# Reshaping a nanobody against a helix-turn-helix protein

The target is a helix-turn-helix XRE domain protein from Desulfuromonadales.

Target sequence: MKRPDAKEMKRLRQEFFNDIEEGRITLAEATRRMRKILGMNRREYAEKVLKIGFETLQAVETGKGNPTLKTLKIIGAPFGLEVGFVRKKGE

Starting nanobody, numbered sequentially along the chain: EVKLVESGGGLVQPGGSLRLSCAASGFTISNKDMGWYRQTPGKQRDLVADIYPADIAGYGDSVKGRFTISRDNTKNTVYLQMNSLKPEDTAVYYCARQESSRKRIYYYWGQGTQVTVSS

The predicted pose of the binder on its target:
């Protein structure tokens, strides 16, 4: 799995945080993107970074399942994210 | 108040090693993007290494394989181990805390520590 170099990782992280702040990204998309920014496959990321089950991560990344609050906190931690609500855009 | 204090700089011969330390106060480093940058006179500060939450690290091309960034959350301190030093590594080294918000990165800087690699 090819990992981005330091400048590319910083750029990808900035784009990701912008998308998070603008509310343009779903939980599933965010979770996949965090893993891809680090250049890891799903099993590697679940086991080495998150310390959760492969199937647990897969469920979140595919928009299936009902993750616990604890699982969501674990998923956000490597990127310094917290669990919260966002206001819907456009009405 | 956010405060970063670098130490460990000095004069070293080519091929030598130094370990830089960055003691942080006013915040906890564990969930922050931290890094080391360096600057030579007349040039912009260049990225040397970043360390992110979960101890994920990135390195500039010129130092990859020679430098290692790490952190000790119990001492609230970030380190830069510099091995196989070259004259072109001569610079002032700055510790940084980075905050990404919207379209900007905000930096908190230390005062820097001089590293000189010379025969």
């Amino acid at each position: 799995m090819k990992r981005p170099d330091a400048k590319e990782m910083k750029r990808l992280r900035q784009e990701f945080f912008n998308d998070i702040e603008e509310g343009r990204i779903t939980l599933a998309e965010a979770t996949r993107r965090m893993r891809k920014i680090l250049g890891m496959n799903r099993r590697e990321y679940a086991e080495k970074v998150l310390k959760i089950g492969f199937e647990t991560l897969q469920a979140v990344e595919t928009g299936k399942g009902n993750p616990t609050l604890k699982t969501l906190k674990i998923i956000g931690a490597p990127f310094g994210l917290e669990v919260g609500f966002v206001r819907k855009k456009g009405e | 108040e956010v405060k970063l204090v670098e130490s460990g700089g000095g004069l070293v011969q080519p091929g030598g090693s130094l370990r830089l330390s960055c003691a942080a106060s006013g915040f906890t480093i564990s969930n922050k993007d931290m890094g080391w940058y360096r600057q030579t006179p007349g040039k912009q500060r260049d990225l040397v290494a970043d360390i992110y939450p979960a101890d994920i690290a990135g390195y500039g091309d010129s130092v990859k394989g020679r430098f290692t960034i790490s952190r000790d959350n119990t001492k609230n301190t970030v380190y830069l181990q510099m091995n196989s030093l070259k004259p072109e590594d001569t610079a002032v080294y700055y510790c940084a805390r980075q905050e990404s918000s919207r379209k900007r990165i905000y930096y908190y800087w230390g005062q820097g520590t001089q590293v000189t690699v010379s025969s």

Every structure here is computed, and every effect on binding is a prediction that no experiment has tested.

## The CDR3 loop and its CDR2 partner

Does phenylalanine in place of the binder's Ser100, with asparagine in place of Arg102, undermine what the starting design already does well? No, it is predicted to build on it, and both mutations carry forward.

Ser100 hydrogen-bonds to the target's Gln14 and touches Phe17. The ring gives up that bond but spreads across target Lys10, Arg13, Gln14 and Phe17, plausibly because long polar side chains offer carbon-rich stems to lie against. Asn102 loses a salt bridge to target Glu22 but keeps the backbone hydrogen bond to Glu21. Neither mutation can take the credit alone.

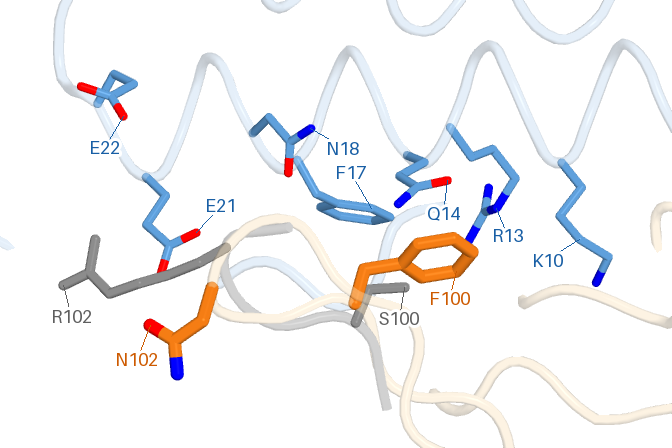
Phenylalanine replaces Ser100 and asparagine replaces Arg102, with old side chains gray, new ones orange, and target residues including Gln14, Phe17 and Glu22 blue. Throughout, dashed lines are the polar contacts of just the one model drawn; the text goes by what most predictions agree on, which may be fewer bonds.

Say we engineer glutamate in place of Tyr52 and leucine in place of Phe100. Gain, loss, or no real change in binding? A large predicted loss, so neither stays.

Tyr52 rests against the target's Met9 and Arg13, and Phe100 also leans on Arg13. With both rings gone, the binder can no longer be placed reliably on the target. Lost aromatic packing is a reasonable suspect, though either position could be responsible.

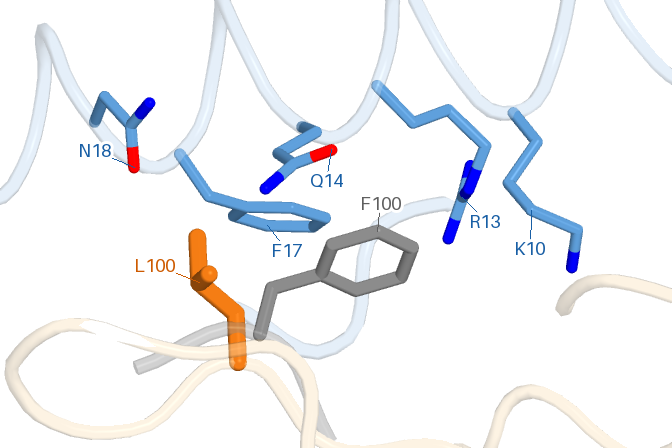
Leucine in place of Phe100, overlaid on the earlier design's pose near target Lys10, Arg13, Gln14 and Phe17.

Is threonine in place of Ala57, with arginine in place of Lys103, an upgrade? Yes, a predicted upgrade, and the pair joins the best design so far.

Position 57 makes no consistent contact before or after. Arg103 keeps lysine's contact with target Asn18 and its salt bridge to Glu22, while its backbone hydrogen bond moves from Gln14 to Glu21. The binder's Phe100 slips off target Lys10. A positive charge suits this acidic stretch, but lysine has one too, so the contacts leave the gain unexplained.

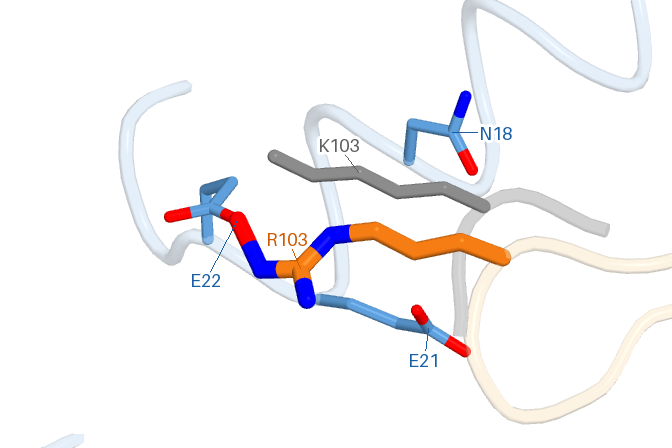
Arginine in place of Lys103, beside target Asn18, Glu21 and Glu22.

## CDR2 and the surroundings of target Lys10

Do glutamate in place of Pro53, alanine in place of Gly58 and glutamate in place of Gln98 help or hurt? They help in the model, and all three are kept.

Glu53 sits against target Pro78, as proline does. Where glycine only grazes target Ala6, Ala58 settles against both Ala6 and Met9. Glu98 turns a hydrogen bond with target Lys10 into a salt bridge, joining the binder's Asp50 around that positive charge. Elsewhere, binder Tyr59 gains a backbone-to-backbone hydrogen bond with Ala6, Asp61 meets target Asp5, and Tyr37 loses its bond to Lys10. Both the closer fit and the charge pairing may contribute.

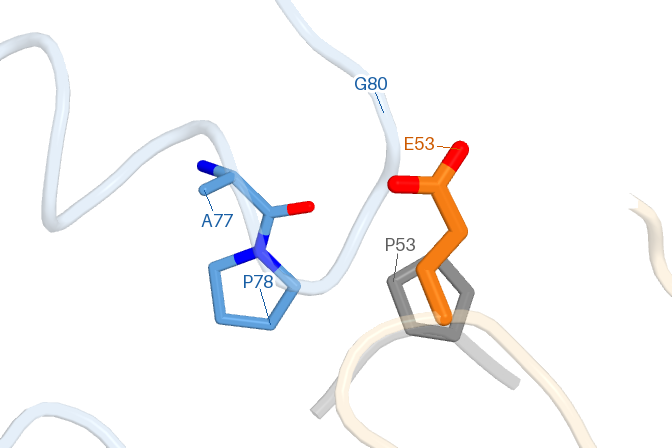
Glutamate in place of Pro53, near target Ala77, Pro78 and Gly80.

Is binding preserved, improved, or reduced with phenylalanine in place of Ile56 and aspartate in place of Glu98? Predicted binding is reduced, and the pair is dropped.

Phe56 extends isoleucine's contact with target Leu38 to Met40 and Val49, and Asp98 still pairs with Lys10. Binder Tyr37 and Phe100 regain Lys10, and Glu53 bonds to the backbone of target Gly80, while Asp61 leaves target Asp5. The bulkier ring or shorter acid may fit less comfortably, but the contacts do not show why. Touching more of the target is no guarantee of a better design.

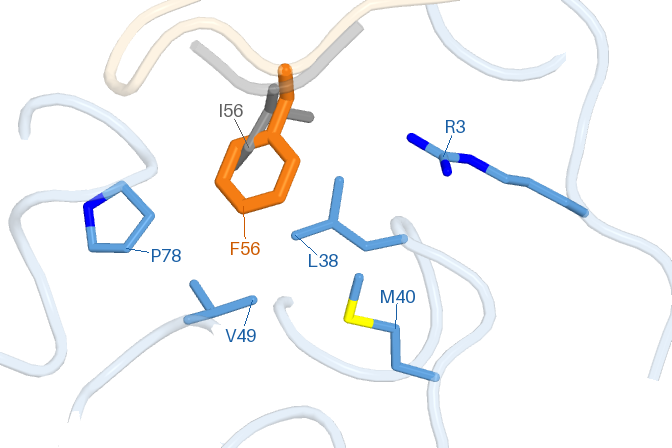
Phenylalanine in place of Ile56, near target Leu38, Met40 and Val49.

Does phenylalanine in place of Ala54 undermine the best design so far? No, the prediction is that it builds on it, so Phe54 stays.

Alanine reaches only the target's Pro78, whereas the ring also covers Val49 and Ala77. This mutation comes alone, so the credit is its own. The likely reason is that a larger hydrophobic side chain shields more of this nonpolar patch from water.

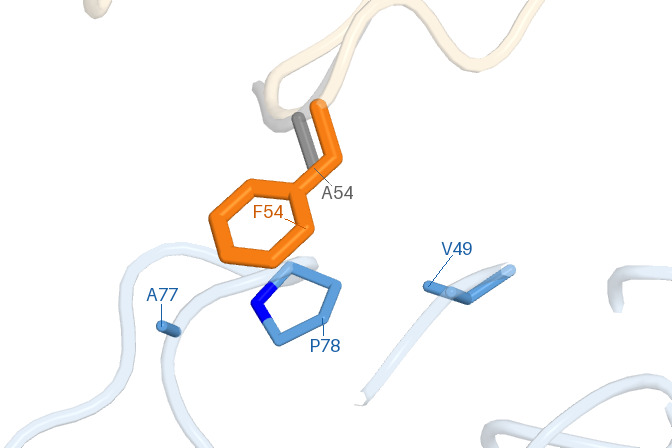
Phenylalanine in place of Ala54, with target Val49, Ala77 and Pro78.

Say we put methionine in place of Ala58 and glutamine in place of Ile105. Gain, loss, or no real change? A large computed loss, and both are discarded.

Ala58 fits against target Ala6 and Met9, and Ile105 lies along target Lys10 and Gln14. The variant has no dependable bound arrangement to inspect. Methionine may crowd a small space, or glutamine may give up useful nonpolar packing.

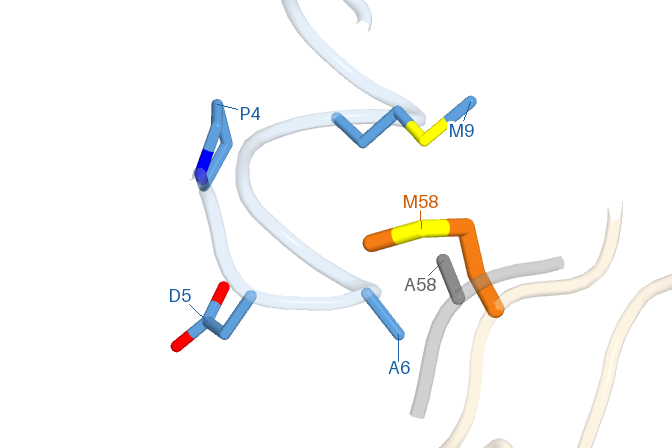
Methionine in place of Ala58, near target Pro4, Asp5, Ala6 and Met9.

Is serine in place of Tyr52, with arginine in place of Tyr59, an upgrade? No, a steep predicted downgrade, so both tyrosines remain.

Again the model cannot settle on how the proteins meet. Serine is probably too small to replace Tyr52 against target Met9 and Arg13. Tyr59 holds target Ala6 through its backbone, which arginine could in principle also do. That casts suspicion on position 52, without isolating it.

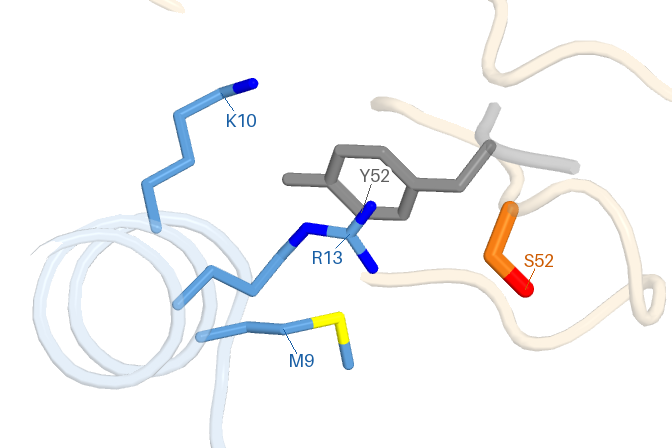
Serine in place of Tyr52, beside target Met9, Lys10 and Arg13.

Do tyrosines in place of both Asp50 and Phe54 help or hurt? They hurt badly in the prediction, and neither is kept.

Asp50's salt bridge to target Lys10 gives way to a glancing touch. Tyr54 holds target Ala77 and Pro78 but misses Val49. Binder Tyr37 regains its bond to Lys10, while Arg103 comes off target Asn18. Removing a charged partner from Lys10 is a plausible cause, although Tyr54 may share the blame.

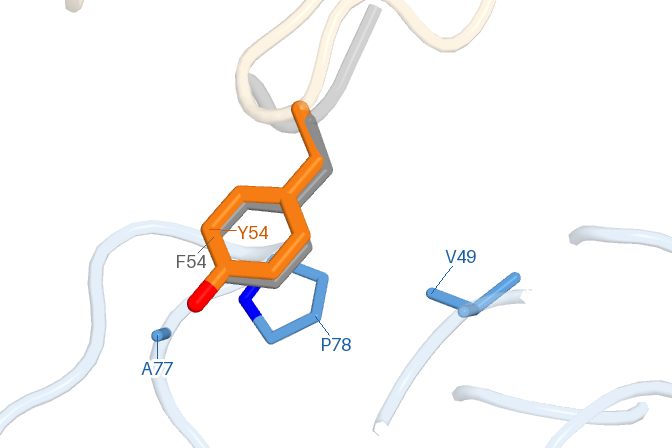
Tyrosine in place of Phe54, with target Val49, Ala77 and Pro78.

## CDR3 along the target helix, and the Pro78 patch

Is binding preserved, improved, or reduced with isoleucine in place of Phe54, leucine in place of Phe100 and tyrosine in place of Arg103? Modelled binding is sharply reduced, so the best design so far stands.

Ile54 retreats to target Pro78 alone, while neighboring Glu53 picks up target Gly80. Leu100 touches target Gln14 and Phe17, as Phe100 does at this step. Tyr103 stays on target Asn18 and adds a backbone bond to Gln14, but trades the Glu22 salt bridge for a hydrogen bond. Less nonpolar coverage and the missing charge could both matter.

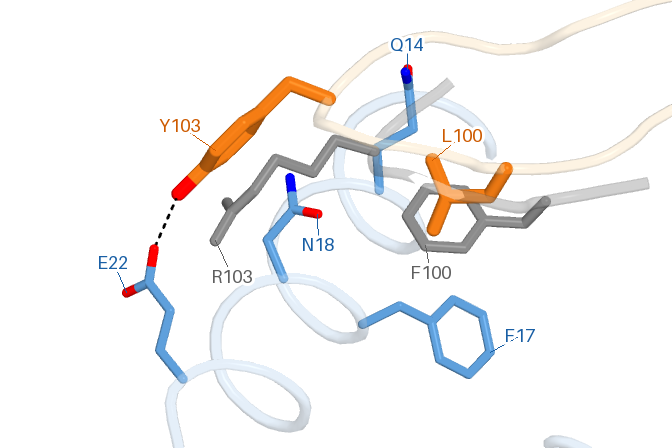
Tyrosine in place of Arg103 and leucine in place of Phe100, near target Gln14, Phe17, Asn18 and Glu22.

Do arginine in place of Ser101 and glycine in place of Asn102 undermine what the binder does well? No, they are predicted to build on it, and both carry forward.

By this step, neither old residue holds the target consistently. Arg101 only brushes target Glu21, but Gly102 restores the backbone hydrogen bond to it. Binder Phe100 again reaches target Lys10 and Arg13, and Tyr37 bonds to Lys10, although Arg103 loses its Glu22 salt bridge. Glycine's flexibility may let the loop settle better, and arginine's charge may suit the acidic surroundings.

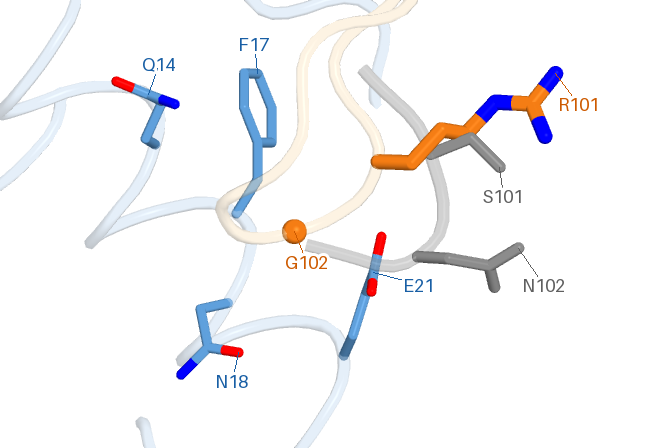
Glycine in place of Asn102 and arginine in place of Ser101, with the old binder overlaid on the new pose near target Gln14, Phe17, Asn18 and Glu21.

Say we engineer tyrosine in place of Phe54, aspartate in place of Gly102 and tyrosine in place of Arg103. Gain, loss, or no real change? A predicted loss, and none is retained.

Tyr54 reaches target Val49, which Phe54 now misses, but Asp102 loses the backbone bond to Glu21. Arg103, by now paired with target Glu15 and bonded to Gln14 and Asn18, gives way to a ring lying on Asn18, Glu21 and Glu22, with a hydrogen bond to Glu22. Binder Tyr37 and Phe100 also lose their recovered contacts. A more negative loop probably suits this glutamate-rich surface poorly.

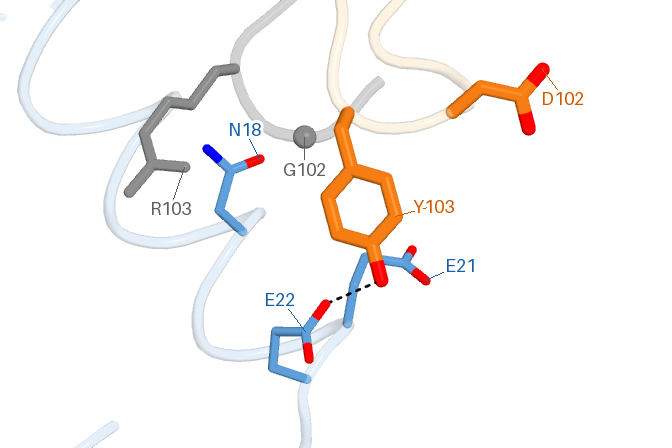
Tyrosine in place of Arg103 and aspartate in place of Gly102, with the old binder overlaid on the new pose near target Asn18, Glu21 and Glu22.

Is tyrosine in place of both Phe54 and Phe100 an upgrade? No, a computed downgrade, so the phenylalanines stay.

Both rings keep their contacts. Tyr54 adds target Val49, and Tyr100 adds a hydrogen bond to target Arg13, but the binder's Arg103 loses its packing and salt bridge with Glu15. That loss, or the cost of taking hydroxyl groups out of water, may outweigh the additions.

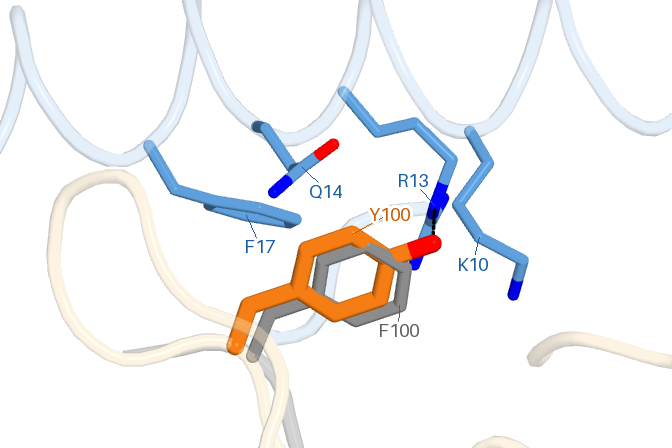
Tyrosine in place of Phe100, among target Lys10, Arg13, Gln14 and Phe17.

## The interface margins and the Phe17 patch

Does valine in place of Ile29 help or hurt? Neither, by the prediction, and Ile29 remains.

Neither side chain at this CDR1 position makes a lasting contact with the target, which fits the lack of effect from trimming one carbon.

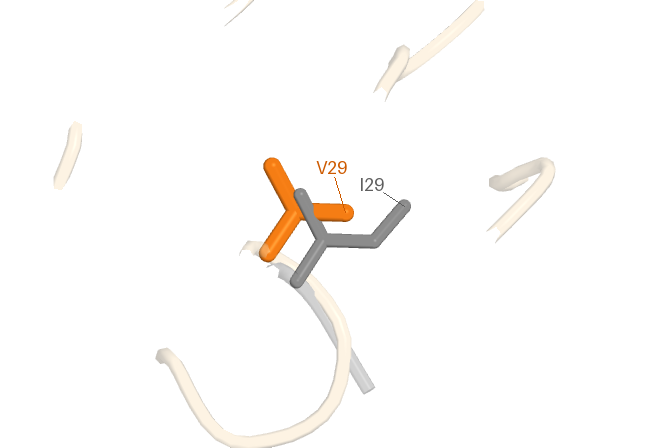
Valine in place of Ile29, with no target residue close enough to draw.

Is binding preserved, improved, or reduced with phenylalanine in place of Tyr107? Predicted binding is greatly reduced, and the mutation is dropped.

Tyr107 only skims target Lys10, and phenylalanine makes no consistent contact. Yet removing the hydroxyl also costs binder Tyr37 its bond to Lys10, and Arg103 its packing and salt bridge with target Glu15. The hydroxyl may help organize the binding surface, since its direct contact hardly explains so large an effect.

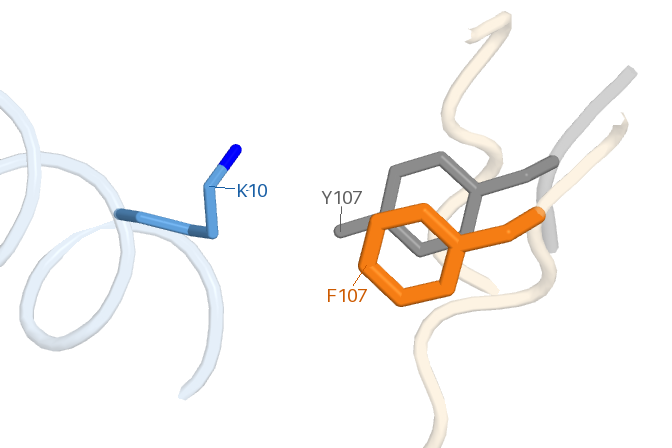
Phenylalanine in place of Tyr107, near target Lys10.

Do leucine in place of Tyr59 and glutamate in place of Phe100 undermine the best design so far? Yes, in the model they do, and neither is adopted.

Leu59 keeps the backbone bond to target Ala6, but Glu100 retains only Phe17 from the ring's broad footprint. Binder Lys64 gains contacts with target Arg3 and Asp5, while Tyr37 loses its bond to Lys10, Gly102 its bond to Glu21, and Arg103 its packing against Glu15. A carboxylate seems a poor substitute for a flat nonpolar face, though position 59 changes too.

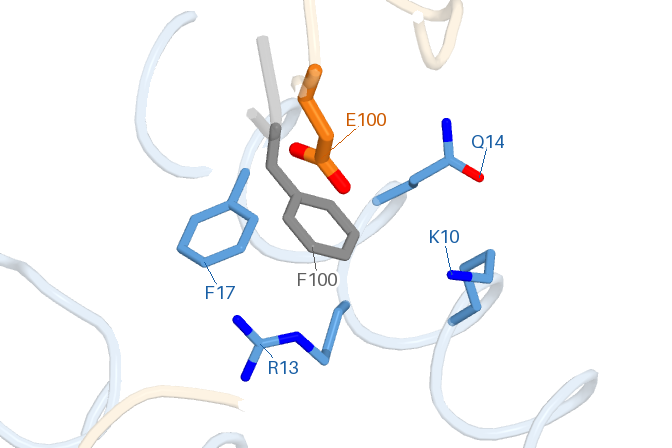
Glutamate in place of Phe100, among target Lys10, Arg13, Gln14 and Phe17.

## The whole interface

The best design overall comes from the step that introduces Arg101 and Gly102, and it is predicted to be far better than the start. It also carries Glu53, Phe54, Thr57, Ala58, Glu98, Phe100 and Arg103.

Its sequence: EVKLVESGGGLVQPGGSLRLSCAASGFTISNKDMGWYRQTPGKQRDLVADIYEFDITAYGDSVKGRFTISRDNTKNTVYLQMNSLKPEDTAVYYCAREEFRGRRIYYYWGQGTQVTVSS

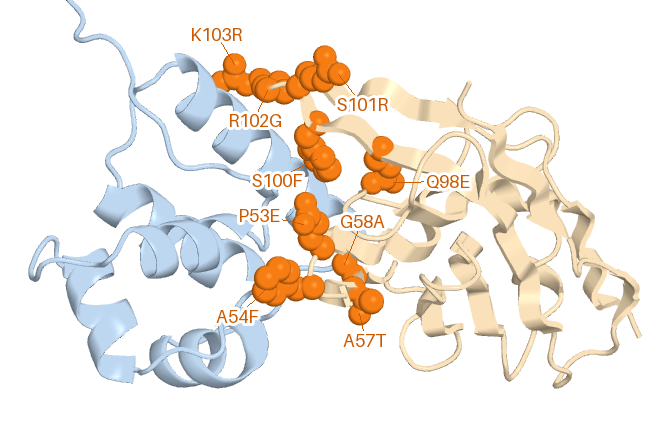
The final complex, with the target pale blue, the binder pale orange and side chains that differ from the start as orange spheres.

The predictions favor a binder that matches the target's charges region by region. Acidic Asp50 and Glu98 pair with target Lys10, assisted by a hydrogen bond from Tyr37, and Asp33 pairs with target Arg13. Along the target's acidic stretch the preference reverses, with Arg103 meeting Glu15 and flexible Gly102 offering its backbone to Glu21.

They also favor aromatic rings for packing: Tyr52 on target Met9 and Arg13, Phe54 on Ala77 and Pro78, and Phe100 across Lys10, Arg13, Gln14 and Phe17. Smaller nonpolar side chains fill in, with Ile56 on target Leu38, Ala58 on Ala6 and Met9, and Ile105 on Lys10 and Gln14. Binder positions 57 and 59 hold target Arg3 and Ala6 through backbone bonds.

The clearest thing to avoid is losing the hydroxyl of Tyr107. On evidence from combined mutations, the predictions also disfavor removing the ring at 52, the acid at 50 or the positive charge at 103, and exchanging the phenylalanines at 54 and 100, even for tyrosine.